The binder covers a surface where the target's strands run alongside a helix, with nonpolar side chains among charged and polar ones and a few loops at the margins. The target is a Roadblock/LAMTOR2 domain-containing protein from Peronosporaceae.

Target sequence: MTESSYDGVCFFTLSGRVEYRNGCFCASSSSDSLDVDPLQFLALFDQLTRQAIQKERHIESMTPALRFGSNVFHVVSATFSSICAVTNGKTHGLVVEKLPFGVLVVAFSAPLRLETVFSRLEDACAAHRY

Starting minibinder, 67 residues: MKTIKEQIEEAEDEIDKALIYIKIYLKLKNPKLKKKILKMFKKAKTSKDLDDALYYMWENYRKEEEQ

Structure prediction before any mutation:
């Protein structure tokens, strides 16, 4: 693995403290445009958990948007433990995984596909759990 | 069963490297070291930069464990 496949990776604790970031999540020296907002993700996961008890929690492409500076990601899939989102035109994507000790965010661009990145993230998380 | 050193060498992508980082970083005790390591990862631009930062973190973790 000699080439970078992802735009960036970020991890924050359940208390919202960012403990790891690279790539696009570190390009905020002049602005916070791609800086992760842990509160957005934590609030959404909390909402999804509550909704899982009530009804179908399937989120369609027309529903909540996640703002990261000037970027708007439209959520196309969400569960209590995972969120997948893409920009208009599907040029950029996010895959987010809620772990027992924090939240991992992976940003990527075309030609990488959402399902490929999500599957890879699931496999990696399973392999590395402690 | 793979050692941490083997995991770093065999990491497939940045996801693997981030997960290895998280496993070690959360166990580190020295706040000045943790701050330095975080800065190294923020400055990393290539896969080699990430590997160098991971090896630095792992070596210092080993030293903490041996004390």

Each round makes one or more swaps in the incumbent, the best binder so far. All structures and outcomes here are computed from models of the interface, and none is measured.

## Round 1

After I20Q and K23N, is the binder predicted to attach better? No, less well. In the incumbent's second helix, I20 rests against target H128, while K23 hydrogen-bonds to that histidine and touches target Y130. The variant has no reliable placement, so losing this grip is only a possible explanation.

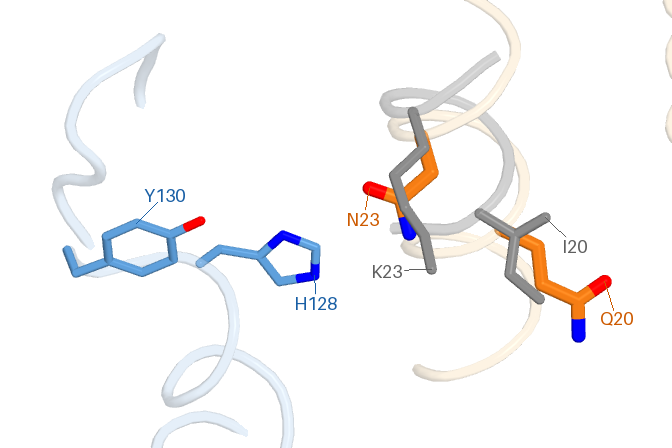
K23N and I20Q near target H128 and Y130, with old side chains gray, new ones orange and target residues blue. Here and below, any dashes link polar atoms that lie close in one sampled model; the discussion ignores those that don't recur across predictions.

## Round 2

How do I4F, E14S, D16E and Y25F affect recognition of the target? Predicted recognition suffers. Binder I4, in the first helix, has no steady contact. In the second, E14 hydrogen-bonds to target S4, D16 engages target R120 and H128, and Y25 lies against target E19. The new arrangement is uncertain, and no single swap can be blamed.

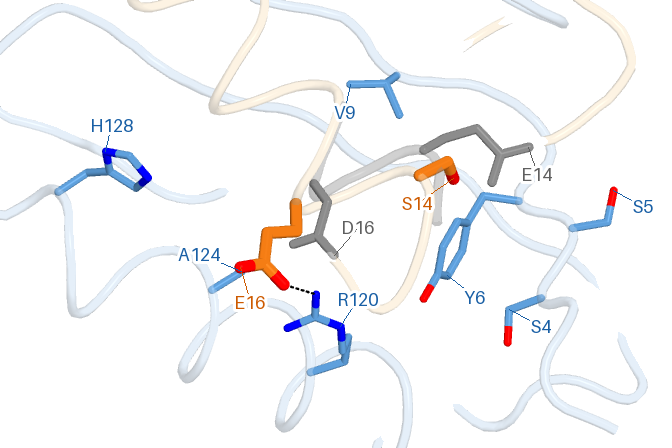
E14S and D16E near target S4, R120 and H128.

## Round 3

Does D13G retain, exceed or fall short of the incumbent's predicted binding? It falls short. From the loop before the second helix, D13 hydrogen-bonds to target Y6 and forms a salt bridge with target R120. Glycine removes the carboxylate and loosens the backbone, either of which could explain why the variant cannot be placed with confidence.

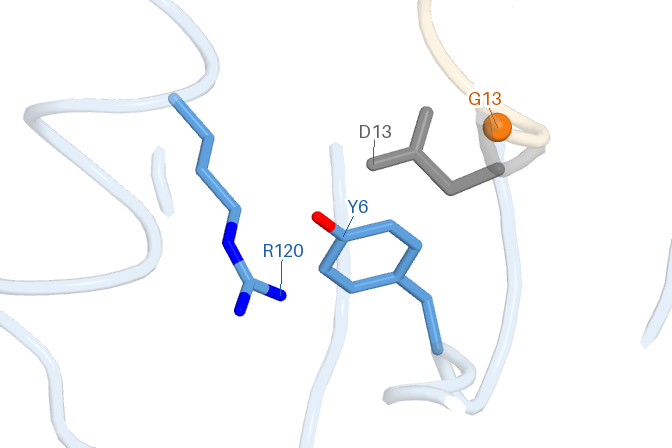
D13G near target Y6 and R120.

## Round 4

Do D13F, E14Q, Y21M and L38H strengthen or weaken the modelled complex? They weaken it greatly. Phenylalanine cannot make D13's polar bonds, and methionine lacks the hydroxyl with which Y21 can bond to the backbone of target E19. Also altered are E14, beside target S4, and third-helix L38, which grazes target E19. Lost polar bonds may contribute, but there is no dependable structure to check.

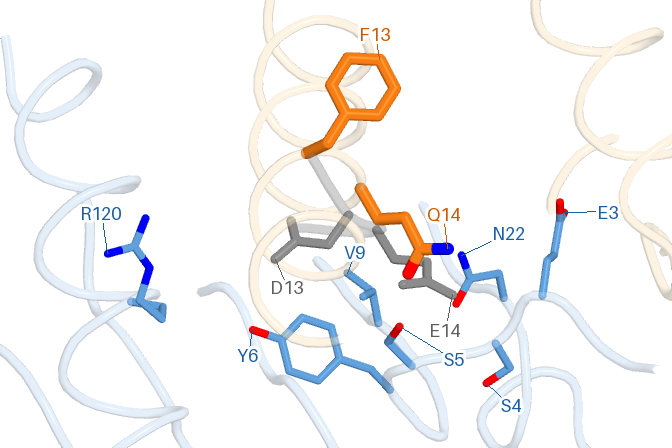
E14Q and D13F near target S4, Y6 and R120.

## Round 5

How do L26R and F41A look for binding? Promising: predicted binding improves, and both swaps carry forward. In the second helix, L26 only brushes target F101, whereas the longer arginine lies against it. In the third, alanine keeps the contact F41 had with target Y20, and binder L50 now reaches that ring too. Removing bulk may let the helices settle differently, though the swaps are not tested apart. The gain comes despite binder K23 losing target H128.

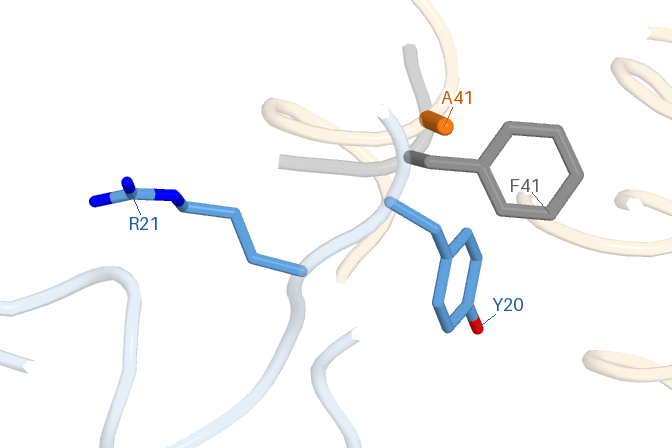
F41A near target Y20 and R21.

## Round 6

After E14Y and R26I, does predicted binding go down? Yes, it does. The incumbent's E14 hydrogen-bonds to target S4, and its R26 leans on target F101. A bulky ring and a short, branched side chain may fit these places poorly, but the variant's position is too uncertain to tell.

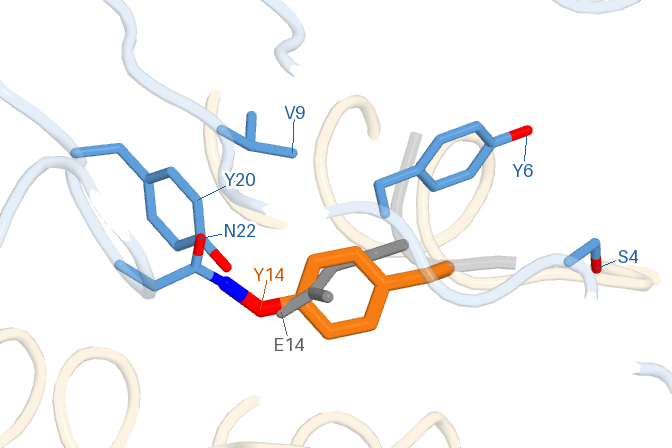
E14Y near target S4, Y6 and Y20.

## Round 7

With L50M, is the binder expected to attach better? Yes, and this becomes the incumbent. In the fourth helix, leucine touches target Y20, while methionine reaches both Y20 and N22. The backbones of binder A41 and K42 gain hydrogen bonds to target R21, although binder Y21 loses its bond to target E19. The longer, flexible side chain plausibly seats this side of the binder better against the strand.

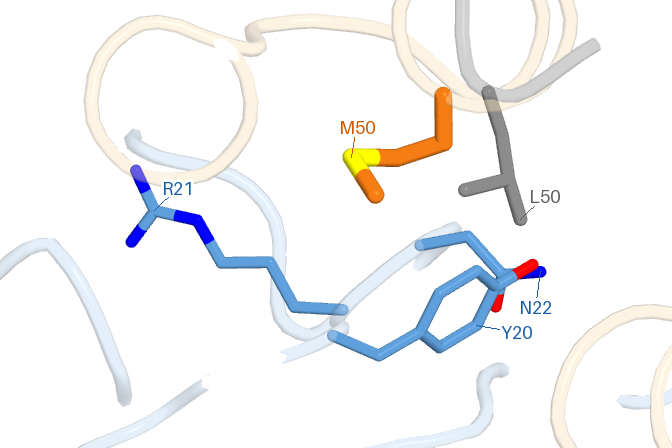
L50M near target Y20, R21 and N22, with the old binder laid onto the new pose.

## Round 8

What do R26Y and A41Y do to recognition? It looks essentially the same in the prediction, so neither is kept. Binder position 26 trades contact with target F101 for a hydrogen bond to target E19. Position 41 gives up its backbone bond to target R21 and also meets E19, while binder A44 picks up a bond to R21. Gains and losses seem to cancel.

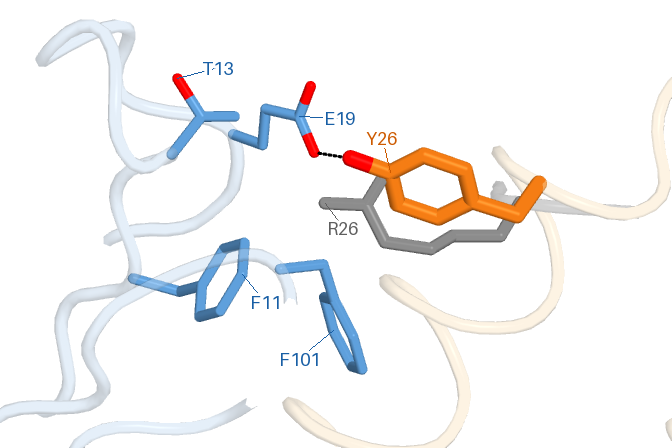
R26Y near target E19 and F101.

## Round 9

Does the variant with I15F and I22A match the incumbent's predicted binding? It falls far short. In the second helix, F15 keeps isoleucine's contacts with target Y6, V106 and L121 and adds others, including V9 and L104. A22 still touches target F11 and F101. The contacts alone do not explain the drop: the ring may crowd its site, or alanine may fill too little space.

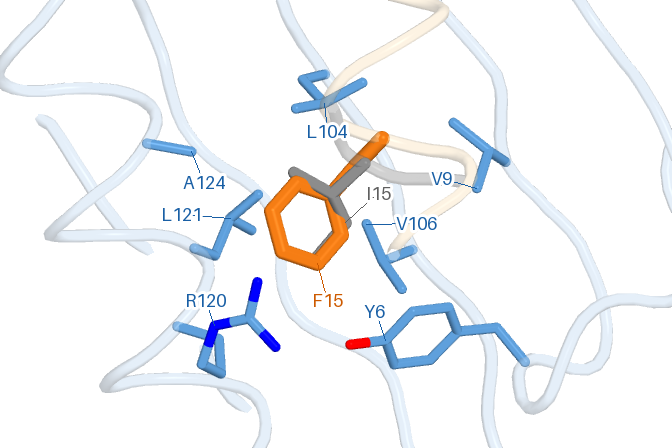
I15F among target Y6, V9, L104, V106 and L121.

## Round 10

Is the modelled complex stronger or weaker with Q7T, K23S, R26M and A41D? Weaker. Binder K23's hydrogen bond to target H128, present again in the incumbent, disappears with serine. Binder I20 also leaves that histidine, and first-helix position 7 loses its faint touch. M26 still meets target F101, and D41 engages target Y20 and R21, so the release of H128 is a plausible cause.

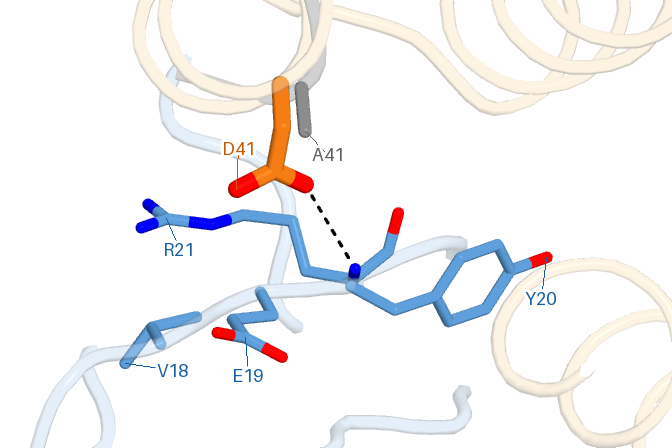
A41D near target Y20 and R21.

## Round 11

Does predicted binding drop after E14P, Y21F, I22V and K42E? No, it rises, and all four are kept. Proline replaces E14's hydrogen bond to target N22 with nonpolar contact against target Y6 and V9. It sits at the start of the second helix, where its rigid ring is generally well tolerated. Binder F21, V22 and E42 keep their predecessors' contacts. Proline is thus a tempting explanation, but the credit belongs to the set.

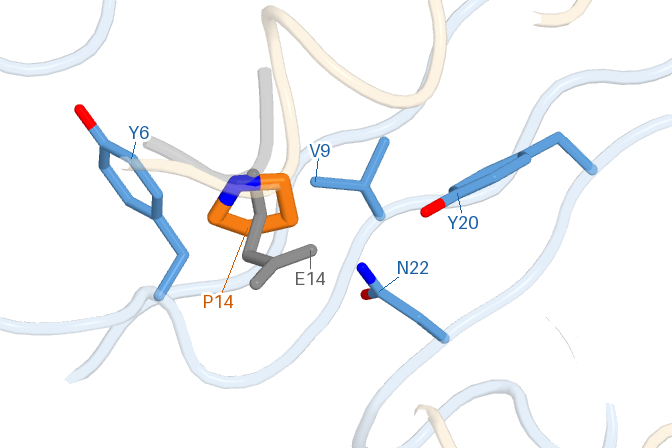
E14P near target Y6, V9 and N22.

## Round 12

Does M50L make the binder attach better in the model? No, about as before, and methionine stays. M50 lies against target Y20 and R21, whereas leucine only skims Y20 and N22. The binder shifts, losing salt bridges to target R120 while its I15 gains contact with target R120 and A124. Methionine's earlier advantage apparently depends on the surrounding sequence.

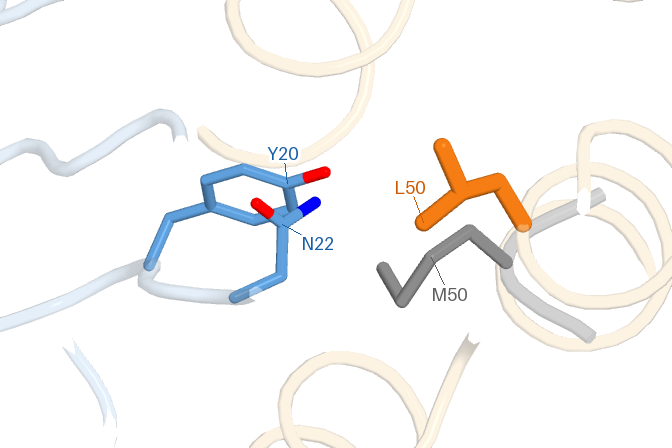
M50L near target Y20 and N22, with the old binder laid onto the new pose.

## Round 13

How does recognition respond to A18I and A41S? It suffers badly in the prediction. Second-helix A18 sits against target Y20, and isoleucine extends to target V9 as well. Binder position 41 moves from target E19 to Y20. The binder shifts, with P14 losing target Y6 and V9 and D13 losing its salt bridge. Extra bulk at 18 may pry the helix out of place, though serine could share the blame.

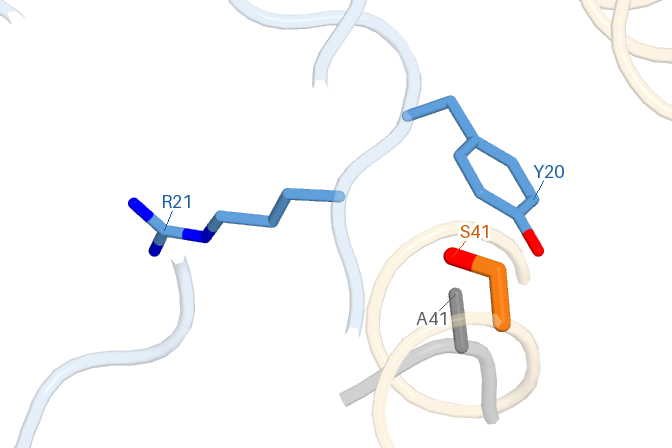
A41S near target Y20 and R21, with the old binder laid onto the new pose.

## Round 14

With Y25W and R26K, does predicted binding exceed, equal or trail the incumbent's? It trails. Tryptophan rests on target E19 as tyrosine does. Lysine keeps contact with target F101 but lacks the salt bridge that R26 now makes to E19, and binder E42 loses its backbone bond to target R21. Arginine's longer reach and flat charged group may serve a ring and a carboxylate at once, although tryptophan's effect is not separated.

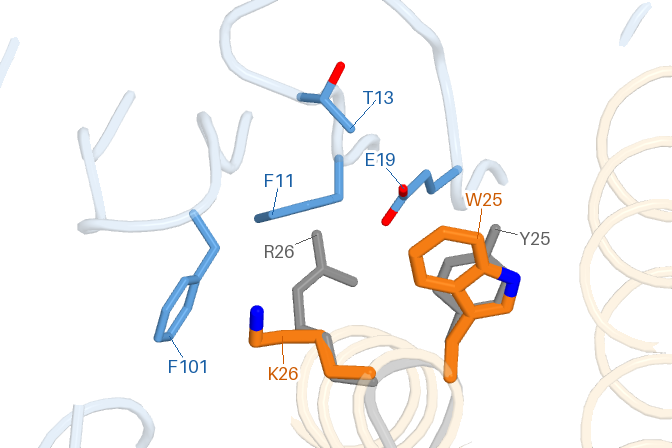
R26K and Y25W near target E19 and F101.

## Round 15

Do E12K and D51K strengthen or weaken the predicted complex? They strengthen it, and both carry forward. Neither binder position, 12 in a loop or 51 in the fourth helix, touches the target steadily before or after. Elsewhere, binder D13 regains its hydrogen bond to target Y6, P14 meets target E3, and L19 loses target Y130. Replacing two acids with bases may improve longer-range electrostatics, but direct contacts do not account for the gain.

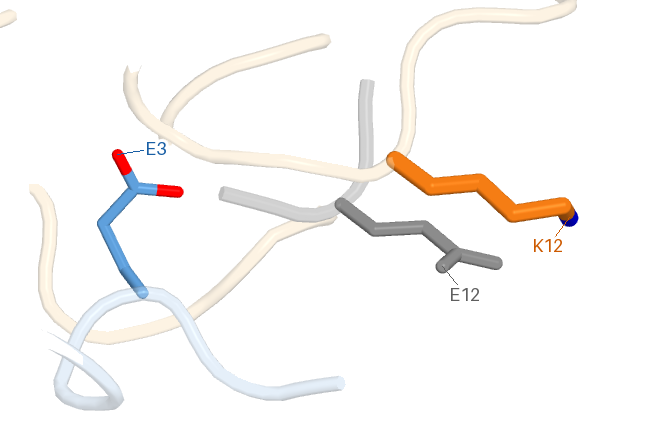
E12K with target E3.

## Round 16

What is the outlook for L19F and L38Q? Unremarkable: predicted binding is unchanged, and the incumbent stays. Second-helix L19 nestles among target L104, A124, C125 and H128. Phenylalanine also reaches target L99 and F101, but binder V22 loses F101. Q38 exchanges leucine's packing for hydrogen bonds to the backbone of target V18 and E19. The larger ring may simply take over space a neighbour was filling.

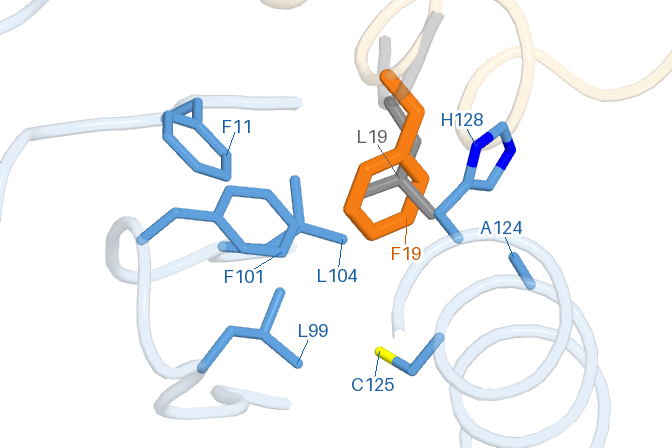
L19F among target L99, F101, L104 and H128.

## Round 17

Following L19I and M50S, does computed binding decline? Yes, and the incumbent stands. Isoleucine retains L19's target partners, but serine makes none of M50's contacts with target E3, Y20 and N22. Backbone bonds from binder A41 and A44 to target N22 vanish too. The small polar residue at 50 is the likelier cause, though it is not tested alone.

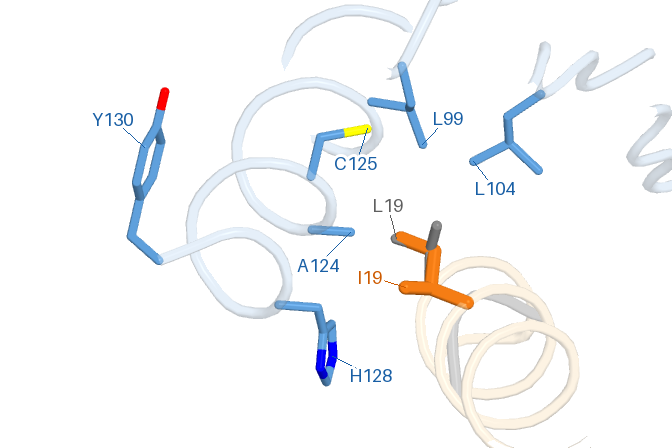
L19I among target L104, A124, C125 and H128.

## What the target wants

The best design comes from round 15 and is predicted to bind far better than the start, with a confidently modelled interface. It carries E12K, E14P, Y21F, I22V, L26R, F41A, K42E, L50M and D51K.

Final sequence: MKTIKEQIEEAKDPIDKALIFVKIYRKLKNPKLKKKILKMAEKAKTSKDMKDALYYMWENYRKEEEQ

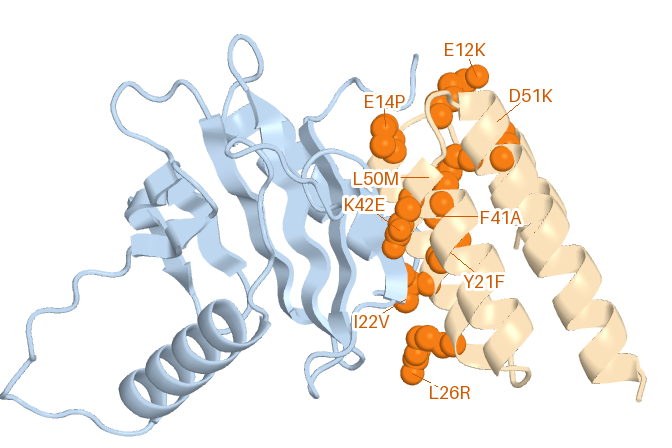
The final complex, with the target pale blue, the binder pale orange and side chains that differ from the start as orange spheres.

The predictions favor a second helix with a nonpolar face of moderate bulk. Binder I15 lies against target Y6, V106 and L121, binder L19 against target L104 and A124, and binder V22 against target F11 and F101. Proline fits the start of this helix, and arginine at 26 suits target F101. Around target Y20, the favored binder combines small A18 and A41, aromatic F21 and a sizeable nonpolar residue at 50, where methionine beats or matches leucine.

Polar contacts border this core: binder D13 with target Y6, binder D16 with target H128, and binder E42 with target R21. Lysines at binder positions 12 and 51 are favored as a pair.

The predictions argue most directly against glycine at 13. With less certainty, because the swaps come in groups, they discourage enlarging 15 while shrinking 22, adding bulk at 18, shortening K23 and putting serine at 50. Touching more of the target does not by itself improve predicted binding.